Client: I'm starting from a nanobody against the ATP-binding domain of rice DEAD-box ATP-dependent RNA helicase 17. Numbering is sequential along each chain.
Target sequence: IPVAMSGQHMLVKAATGTGKTLAYLAPIVHLLQMREPRVERTDGTFALVLVPTRELCLQVYGIAQQLVHRFHWLVPGYIMGGENRAKEKARLRKGISILIATPGRLLDHLQHTSSFVYPNMRWIVFDEADSILELGFGKALEDILEHLGSRNDTSNQNKNKMEPMKRQNLLLSATLNEKVNRLAKISLKNPVMI
Starting nanobody: EVQLVESGGGLVQAGGSLGLSCSASGLTFRFYVMGWYRQAPGKQREFVARIFFLGITDYADTVKGRFTISRDNAKNTVYLQMNSLKPEDTAVYYCSSYLKPDDEYWGQGTLVTVSS

Backbone model:
């Protein structure tokens, strides 16, 4: 938790079923609820959590709901396969501060949902990265990172009176195989290993 | 189909106690925020209590210390224990389940009457 609050990118080796969700969500909620001025719905998404399955998506979402219930200006949400796409668009248009997603449906919205607002994205978390990659989402993750990461150097950055837009990425995985290491190289900058 | 079925309502004297339960089916119960609301004659439906995924609870100020919400995920059931009942607690009590704005369900309600 202290390292998660440092702003450093992290690579975390965690065994299956260790329950690391609170370890990353709690710092994120803490830092977001402290922001001045307060987060508004029009600010869009600040934190993205990528998960391999619908069940983990709902688990992370439930924990997020509980963590933010006293902070009404912070809105959690999820997008995943099997959901009504038009309703997902409506929620993204209204604004989701903490977004939990499966890779395929997220990529679809990044490509096709113009009302999805994410220039303020500060955190990207890969939860169960080995599972995400085993399910074949490697290319989807690369495409997601291209949509989010390579475009952070746009003309909206670098205002003299604005703090630098720094993104903190966290990768959690039970195993550190070659595919996971490749994802870490393209998604993490000088990570702290845990 | 999702169904929420309340039970336990009835007539009770002021100062008494009553336990309500709500049985849920057709949803993955453990992920839902479960709650109780009430509506007195001529008034708007008002929040009473809710219980989150990991068991954190939230109560309306008017019932704090007197009412206790709990859940049993194995039985897909949420409970409301009501103690020290007052005539102003008389209402139809509704069970609710909430996951997101477009995934919210309500029971038919159970009448609680508190006589003086």
């Amino acid at each position: 938790i202290p390292v998660a609050m440092s702003g450093q990118h992290m690579l975390v080796k965690a065994a299956t079923g260790t329950g690391k969700t609170l370890a990353y969500l709690a710092p994120i909620v803490h830092l977001l609820q402290m922001r001045e001025p307060r987060v508004e719905r029009t600010d869009g998404t600040f934190a993205l959590v990528l998960v391999p399955t619908r069940e983990l998506c709902l688990q992370v979402y439930g924990i997020a709901q509980q963590l933010v219930h006293r902070f009404h200006w912070l809105v959690p949400g999820y997008i995943m396969g099997g959901e009504n796409r038009a309703k997902e668009k409506a929620r993204l248009r209204k604004g989701i501060s903490i977004l939990i997603a499966t890779p395929g449906r997220l990529l679809d919205h990044l490509q096709h949902t113009s009302s999805f607002v994410y220039p303020n994205m500060r955190w990207i978390v890969f939860d169960e990265a080995d599972s995400i990659l085993e399910l074949g989402f490697g290319k989807a993750l690369e495409d997601i990172l291209e949509h989010l990461g390579s475009r952070n150097d746009t003309s909206n950055q670098n205002k003299n009176k604005m703090e630098p837009m720094k993104r903190q990425n966290l990768l959690l995985s039970a195993t550190l195989n070659e595919k996971v290491n490749r994802l870490a190289k393209i998604s993490l900058k000088n990570p702290v290993m845990i | 189909e999702v169904q929420l079925v309340e039970s336990g309502g009835g007539l009770v004297q002021a100062g008494g106690s009553l336990g309500l339960s709500c049985s849920a089916s057709g949803l993955t119960f453990r992920f839902y925020v479960m709650g109780w609301y009430r509506q007195a004659p001529g008034k708007q439906r008002e929040f009473v209590a809710r219980i989150f995924f990991l068991g954190i609870t939230d109560y309306a100020d008017t019932v704090k210390g007197r009412f206790t919400i709990s859940r049993d995920n194995a039985k897909n059931t949420v409970y409301l224990q009501m103690n020290s009942l007052k005539p102003e607690d008389t209402a139809v009590y509704y069970c609710s389940s909430y996951l997101k704005p477009d995934d919210e369900y309500w029971g038919q309600g159970t009448l609680v009457t508190v006589s003086s």
How does the starting design sit?

Consultant: It leans on two target helices, one running through E55 to H69 and one carrying K87 and R91, with the strand residues G77 and Y78 nearby. In the binder's first loop, R30 pairs with the target's E55, and F31 lies against E55, L58 and Q59. In the second loop, F52 covers Q65, Q66 and H69, F53 reaches Q59, G62 and I63, I56 meets Q66, and L54's backbone hydrogen-bonds to Q66. In the third, L99 rests on Y61 and Y78 while its backbone bonds to Y61 and Q65. K100 touches Y78, pairs with E83 and sits near the like-charged R91. D102 pairs with R91 and touches K87. The structures are models, and whether a change helps or hurts binding is likewise computed, with no measurement behind it.

Client: The first step combines F31->I, F52->Y and L54->R. Does it retain, exceed or fall short of the starting design's binding?

Consultant: It falls far short, by prediction, so the start remains the best design so far. The model finds no dependable placement for this variant, so there are no new contacts to compare. One possible reason is that R54 puts a charge where a greasy leucine sat, but the three changes can't be separated.

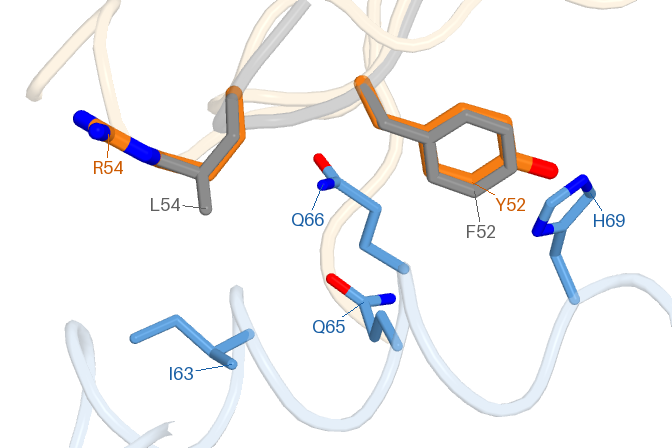
Close-up of L54->R and F52->Y laid onto the earlier design's pose, old side chains gray, new ones orange, and the target's I63, Q65, Q66 and H69 blue. Here and below, any dashes link polar atoms that lie close in one sampled model; a bond that most other predictions lack is treated as absent in the text.

Client: Next, F53->T with L99->Q. How would you categorise the pair?

Consultant: Strongly affinity-reducing, as predicted, and not kept. F53 covers Q59, G62 and I63, and L99 rests on Y61 and Y78. Both replacements are more polar, which may suit those surfaces less well. The variant's pose is unreliable, so the contacts can't confirm that.

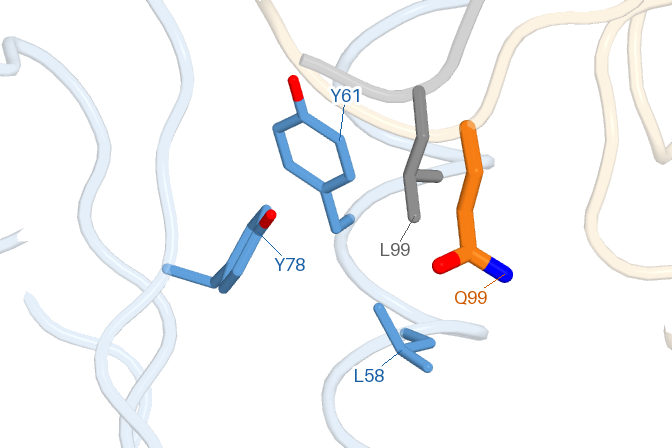
Close-up of L99->Q beside the target's L58, Y61 and Y78.

Client: What's the verdict on F31->K, I56->V and L99->F?

Consultant: Unfavourable, with much weaker predicted binding; the start stays in place. Again no trustworthy pose emerges. F31 gives up its ring for a charged chain, I56 becomes smaller and L99 larger. Swapping an aromatic for a charge is a plausible cause, but the step doesn't isolate it.

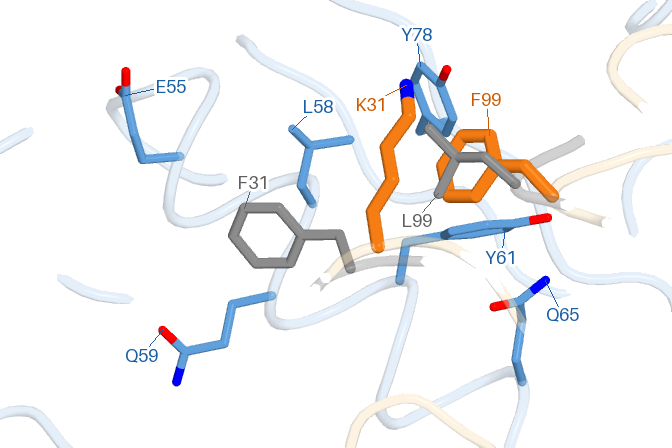
Close-up of L99->F and F31->K near the target's E55, L58, Q59, Y61, Q65 and Y78.

Client: And F52->Y with K100->Q, against the best design so far?

Consultant: It exceeds it, according to the model, and both changes carry forward. Y52 keeps F52's contacts with Q65, Q66 and H69. Q100 loses the pairing with E83 but still touches Y78 and R91, and adds Y61. Removing a positive charge beside R91 probably eases repulsion. Nearby, I56 now reaches H69 and D103 pairs with K87, while D102 lets go of K87.

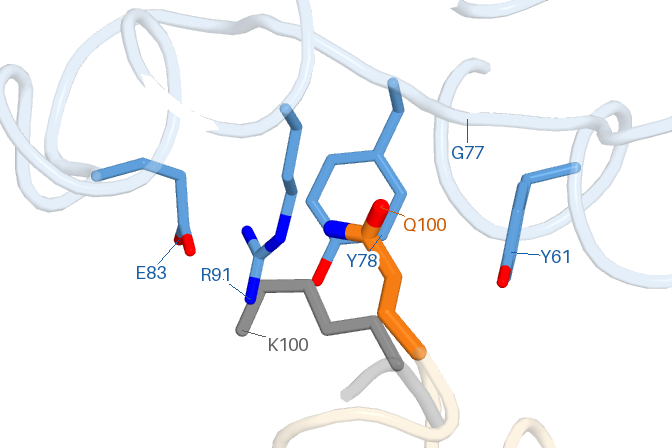
Close-up of K100->Q with the target's Y61, G77, Y78, E83 and R91.

Client: F31->N and F53->Y come next. Which category?

Consultant: Affinity-reducing by a wide margin, in the predictions, so neither is kept. F31 sits on E55, L58 and Q59, and F53 on Q59, G62 and I63. Asparagine is small and polar, perhaps a poor stand-in for F31's ring. With no settled pose, that stays a guess.

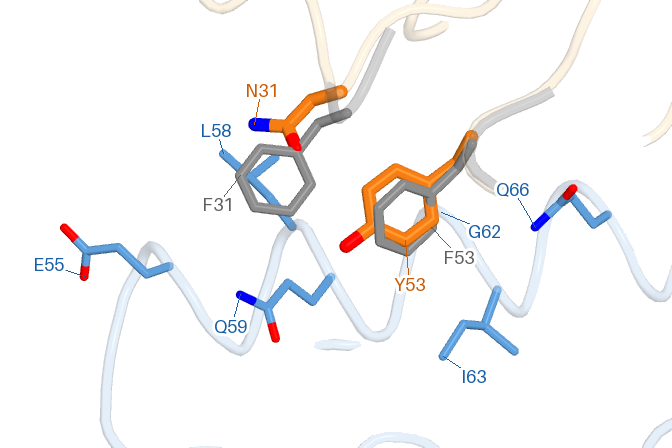
Close-up of F53->Y and F31->N by the target's E55, L58, Q59, G62, I63 and Q66.

Client: What's the verdict on F31->Y, Y52->Q and D103->A together?

Consultant: Unfavourable: predicted binding is far weaker, and the best design so far is unchanged. D103 pairs with the target's K87 and R91, and alanine has no charge to do so. That loss may matter, but Y52 also loses its ring and F31 gains a hydroxyl. The pose is too uncertain to apportion blame.

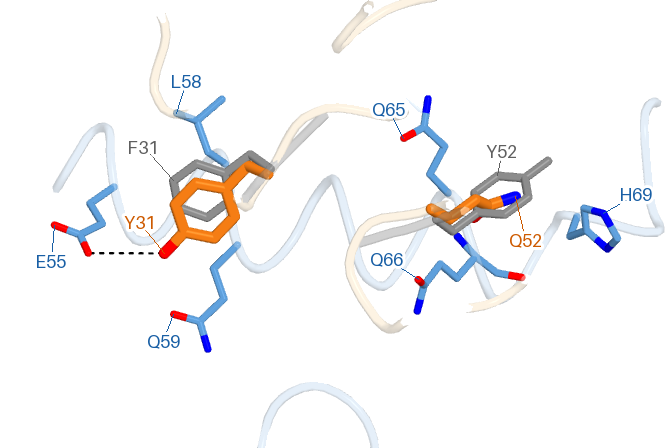
Close-up of F31->Y and Y52->Q with the target's E55, L58, Q59, Q65, Q66 and H69.

Client: Now R30->K, F53->S and I56->L. Retains, exceeds or falls short?

Consultant: It exceeds the best design so far, in the model's estimate, and all three changes are kept. The contacts don't fully explain why. K30 loses R30's pairing with E55, and S53 only grazes G62 and Q66 where F53 covered more. L56 holds on to Q66 and H69. Elsewhere, L99 regains Y61 and Q100's side chain bonds to Y78's backbone, but D102 loses its pairing with R91. No single change can claim the gain.

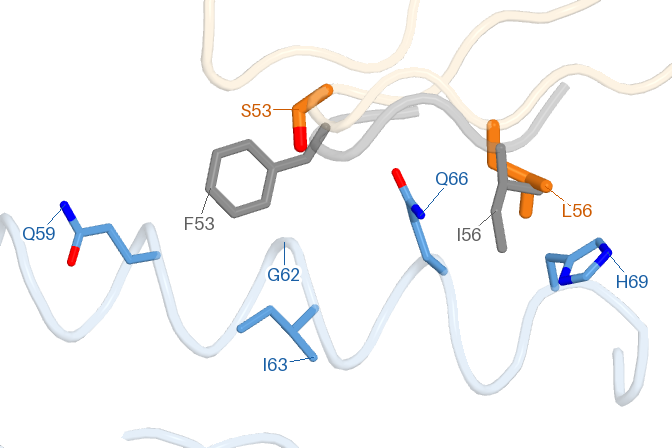
Close-up of F53->S and I56->L near the target's Q59, G62, I63, Q66 and H69.

Client: Y52->I with D58->S: enhancing, reducing or neutral?

Consultant: Strongly affinity-reducing, by prediction, and dropped. Y52 spreads over Q65, Q66 and H69, while D58 has only a light touch on H69. Isoleucine has no aromatic ring, a likely handicap at 52. The variant lacks a reliable pose, so D58's share is unknown.

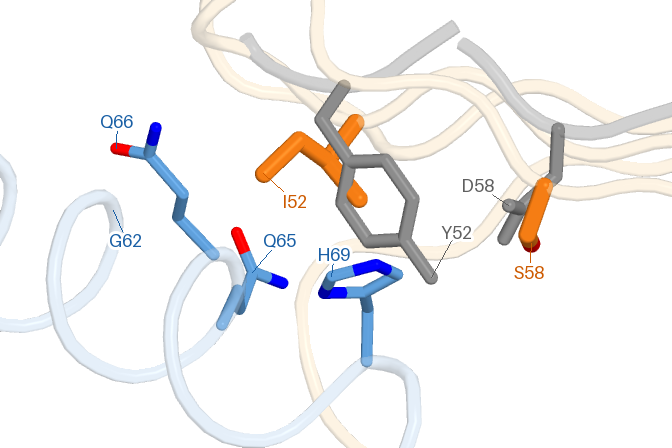
Close-up of Y52->I and D58->S beside the target's G62, Q65, Q66 and H69.

Client: What's the verdict on S53->L plus L99->Q?

Consultant: Unfavourable, with weaker predicted binding, so neither is kept. L53 does rest on G62, but Q99 no longer touches Y61 and Y78 with its side chain and loses its backbone bond to Q65. Glutamine's polarity probably suits that spot less. F31 gains E55 and Q59, yet G55's backbone bond to Q66 disappears.

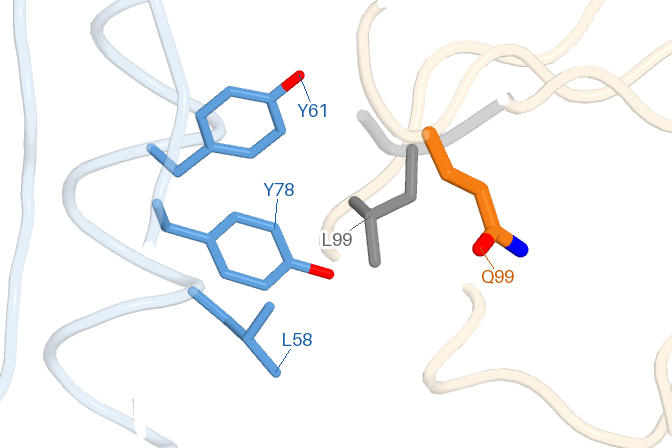
Close-up of L99->Q with the target's L58, Y61 and Y78.

Client: Then L56->P and Y98->R. How do they compare with the best design so far?

Consultant: They fall far short of it, the model predicts, and are discarded. P56 keeps Q66 but loses H69, perhaps because it is smaller than leucine. The backbone bonds from L54 and G55 to Q66 vanish, and Y52 lets go of Q66. R98, like Y98, only brushes Q65.

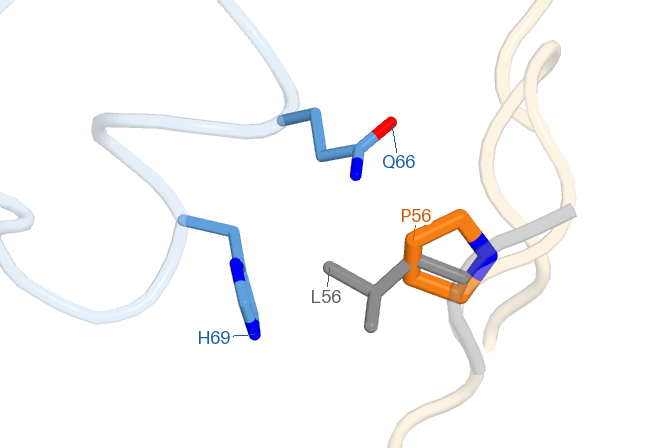
Close-up of L56->P against the target's Q66 and H69.

Client: Y52->W, L56->N and Y98->F: which category?

Consultant: Affinity-reducing, in the predictions, so the best design so far holds. W52 covers the same three residues as Y52, and F98 touches Q65 as lightly as before. N56 loses H69, possibly because it is smaller and more polar than leucine. The L54 and G55 backbone bonds to Q66 go too, despite a new D102 pairing with R91.

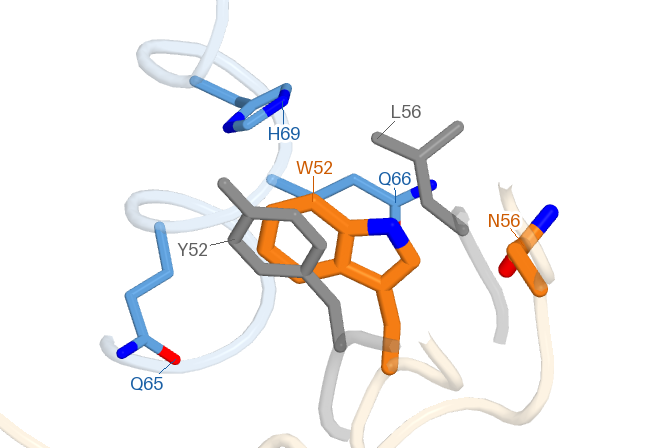
Close-up of Y52->W and L56->N near the target's Q65, Q66 and H69.

Client: What's the verdict on Y98->H and E104->P?

Consultant: Favourable: binding is predicted to improve, and both carry forward. The direct contacts don't say why. H98 still only skims Q65, and residue 104 has no lasting contact before or after. F31 regains E55 and Q59, and Q100 regains Y61, while L99 loses Y61 and Q100 its bond to Y78's backbone.

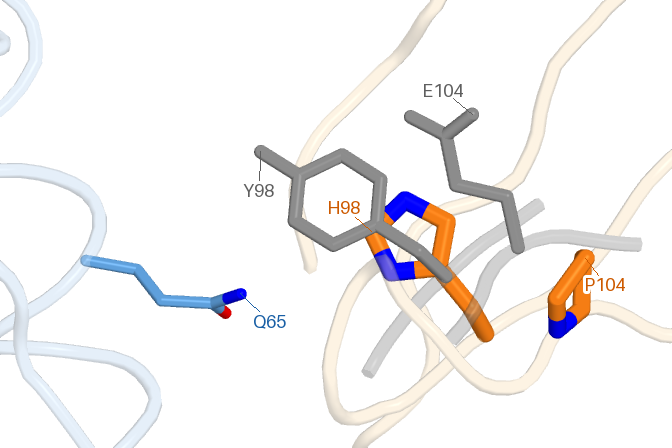
Close-up of Y98->H and E104->P with the target's Q65.

Client: Y52->F and Q100->E next. Retain, exceed or fall short?

Consultant: They fall short of the best design so far, by the model's reckoning, and aren't kept. F52 holds Y52's contacts, and E100 even adds a pairing with R91. But D102 loses its contact with R91, perhaps because two acids now compete for one arginine.

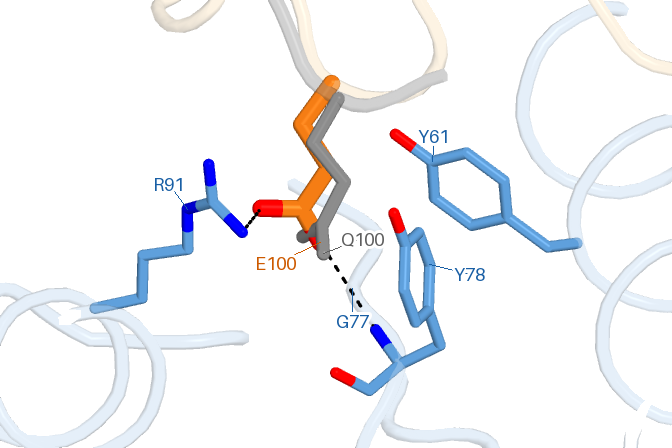
Close-up of Q100->E beside the target's Y61, G77, Y78 and R91.

Client: How would you categorise F31->L with L54->Y?

Consultant: Strongly affinity-reducing, as modelled, and rejected. L31 merely brushes L58, where F31 covers E55, L58 and Q59. Y54 gains hydrogen bonds to Q65's backbone and to H69, but L54's backbone bond to Q66 is lost, and so is G55's. Y52 and L56 also leave Q66. The bulkier tyrosine may be crowding its neighbours.

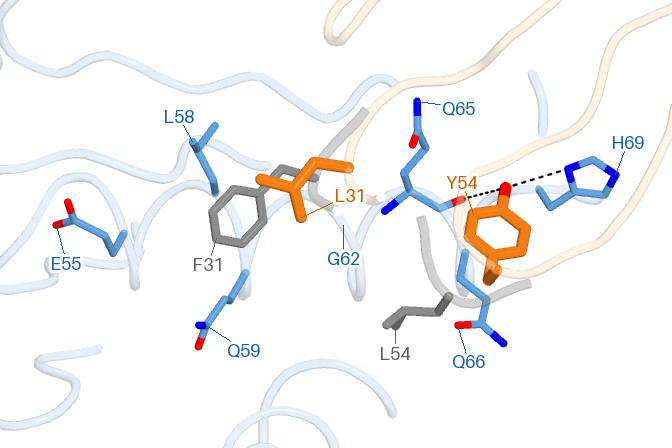
Close-up of L54->Y and F31->L by the target's E55, L58, Q59, G62, Q65, Q66 and H69.

Client: What's the verdict on Y52->F, S53->Y and Q100->E?

Consultant: Unfavourable, with far weaker predicted binding; nothing is kept. Y53 reaches Q59, G62 and I63, and F52 keeps its contacts. E100 pairs with R91 but loses Y61 and Y78, and D102 shifts from R91 to K94. Competition between the two acids may again be the trouble. G55's bond to Q66 also goes.

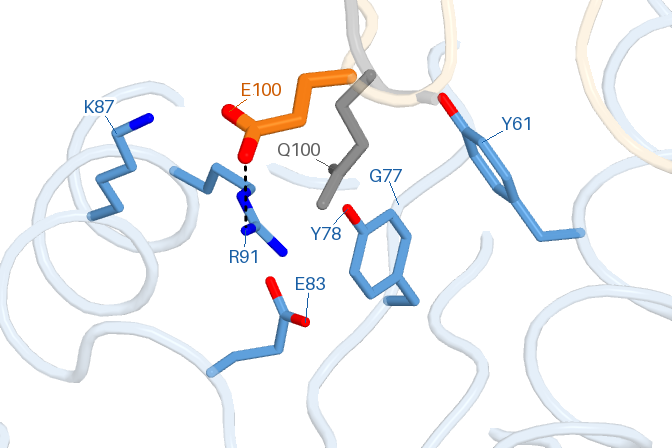
Close-up of Q100->E with the target's Y61, G77, Y78, E83, K87 and R91.

Client: And Y52->G with S53->P, against the best design so far?

Consultant: Well short of it, the model predicts, so both are dropped. G52 touches nothing lasting, most likely because glycine has no side chain to cover Q65, Q66 and H69. P53 just grazes G62 and Q65, and the L54 and G55 backbone bonds to Q66 are lost.

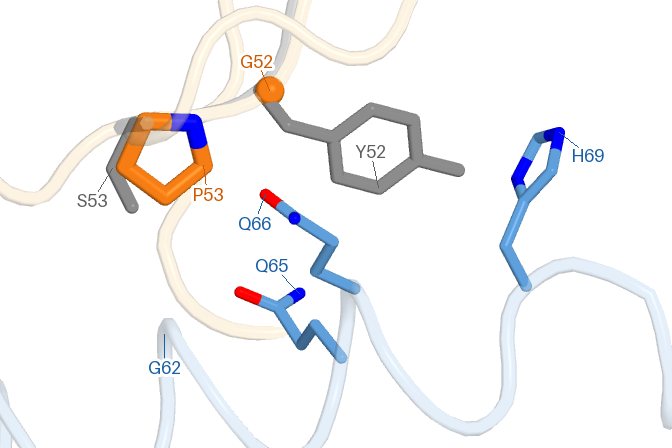
Close-up of Y52->G and S53->P near the target's G62, Q65, Q66 and H69.

Client: S53->F and Q100->N: which category?

Consultant: Affinity-reducing, by prediction, and not carried forward. F53 gains Q59 and G62, but N100 keeps only R91 and loses Y61 and Y78, probably because its side chain is shorter. L54 leaves I63, and G55 loses its bond to Q66.

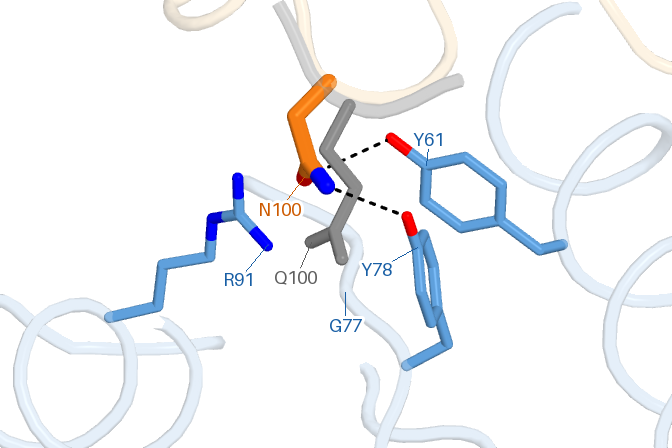
Close-up of Q100->N beside the target's Y61, G77, Y78 and R91.

Client: What's the verdict on S53->Y, L56->I and Q100->E?

Consultant: Unfavourable, and by a large margin in the predictions. I56 matches L56's contacts, Y53 adds Q59, G62 and I63, and E100 adds a pairing with R91. Against that, D102 loses contact with R91 and G55 its bond to Q66. A second acid beside D102 may be unhelpful, but the step leaves that open.

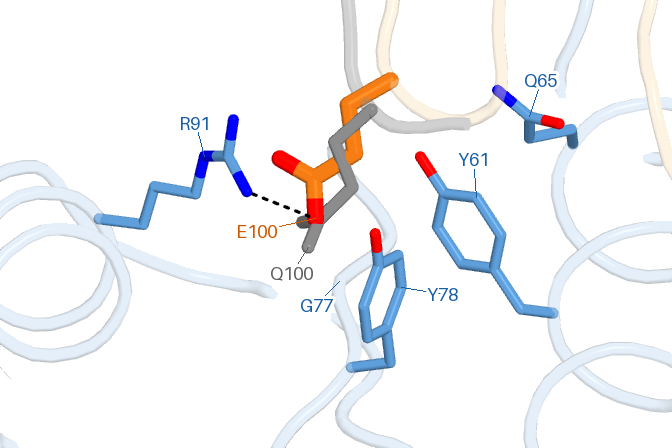
Close-up of Q100->E with the target's Y61, Q65, G77, Y78 and R91.

Client: Which design stands at the end?

Consultant: The one carrying Y98->H and E104->P on top of the earlier kept changes. It is predicted to bind far better than the start.
Final design: EVQLVESGGGLVQAGGSLGLSCSASGLTFKFYVMGWYRQAPGKQREFVARIYSLGLTDYADTVKGRFTISRDNAKNTVYLQMNSLKPEDTAVYYCSSHLQPDDPYWGQGTLVTVSS

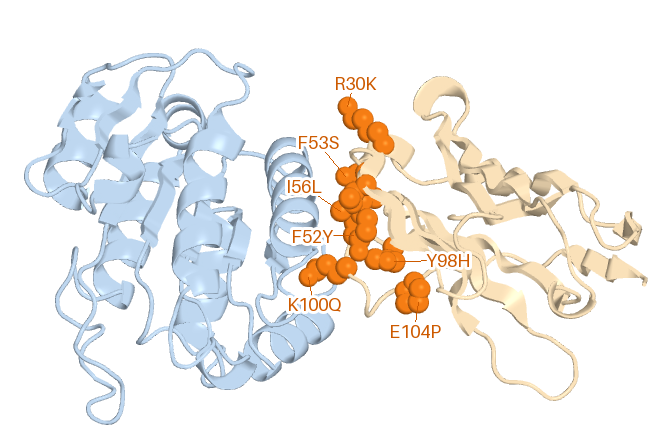
The whole final complex, target pale blue and binder pale orange, with the side chains that differ from the start as orange spheres.

Client: So what does this target want from a binder?

Consultant: The predictions favor an aromatic F31 over E55, L58 and Q59; isoleucine, leucine, lysine, asparagine and even tyrosine all appear in steps that fare far worse. They favor Y52 over Q65, Q66 and H69. Phenylalanine and tryptophan keep those contacts, yet their steps still lose. L54 and L56 supply greasy bulk, and the backbones of L54 and G55 bond to Q66. At 53, small serine outlasts larger residues that touch more of the target.

In the third loop, they favor L99 near L58 and Y78, a neutral Q100 over Y61, Y78 and R91, and acids at 102 and 103 facing R91 and K87. Avoid a positive charge at 100 beside R91, a second acid there competing with D102, and polar or undersized replacements at the greasy positions. The benefit of H98 and P104 remains unexplained. Every step combines changes, so these are leanings for each position, not proofs.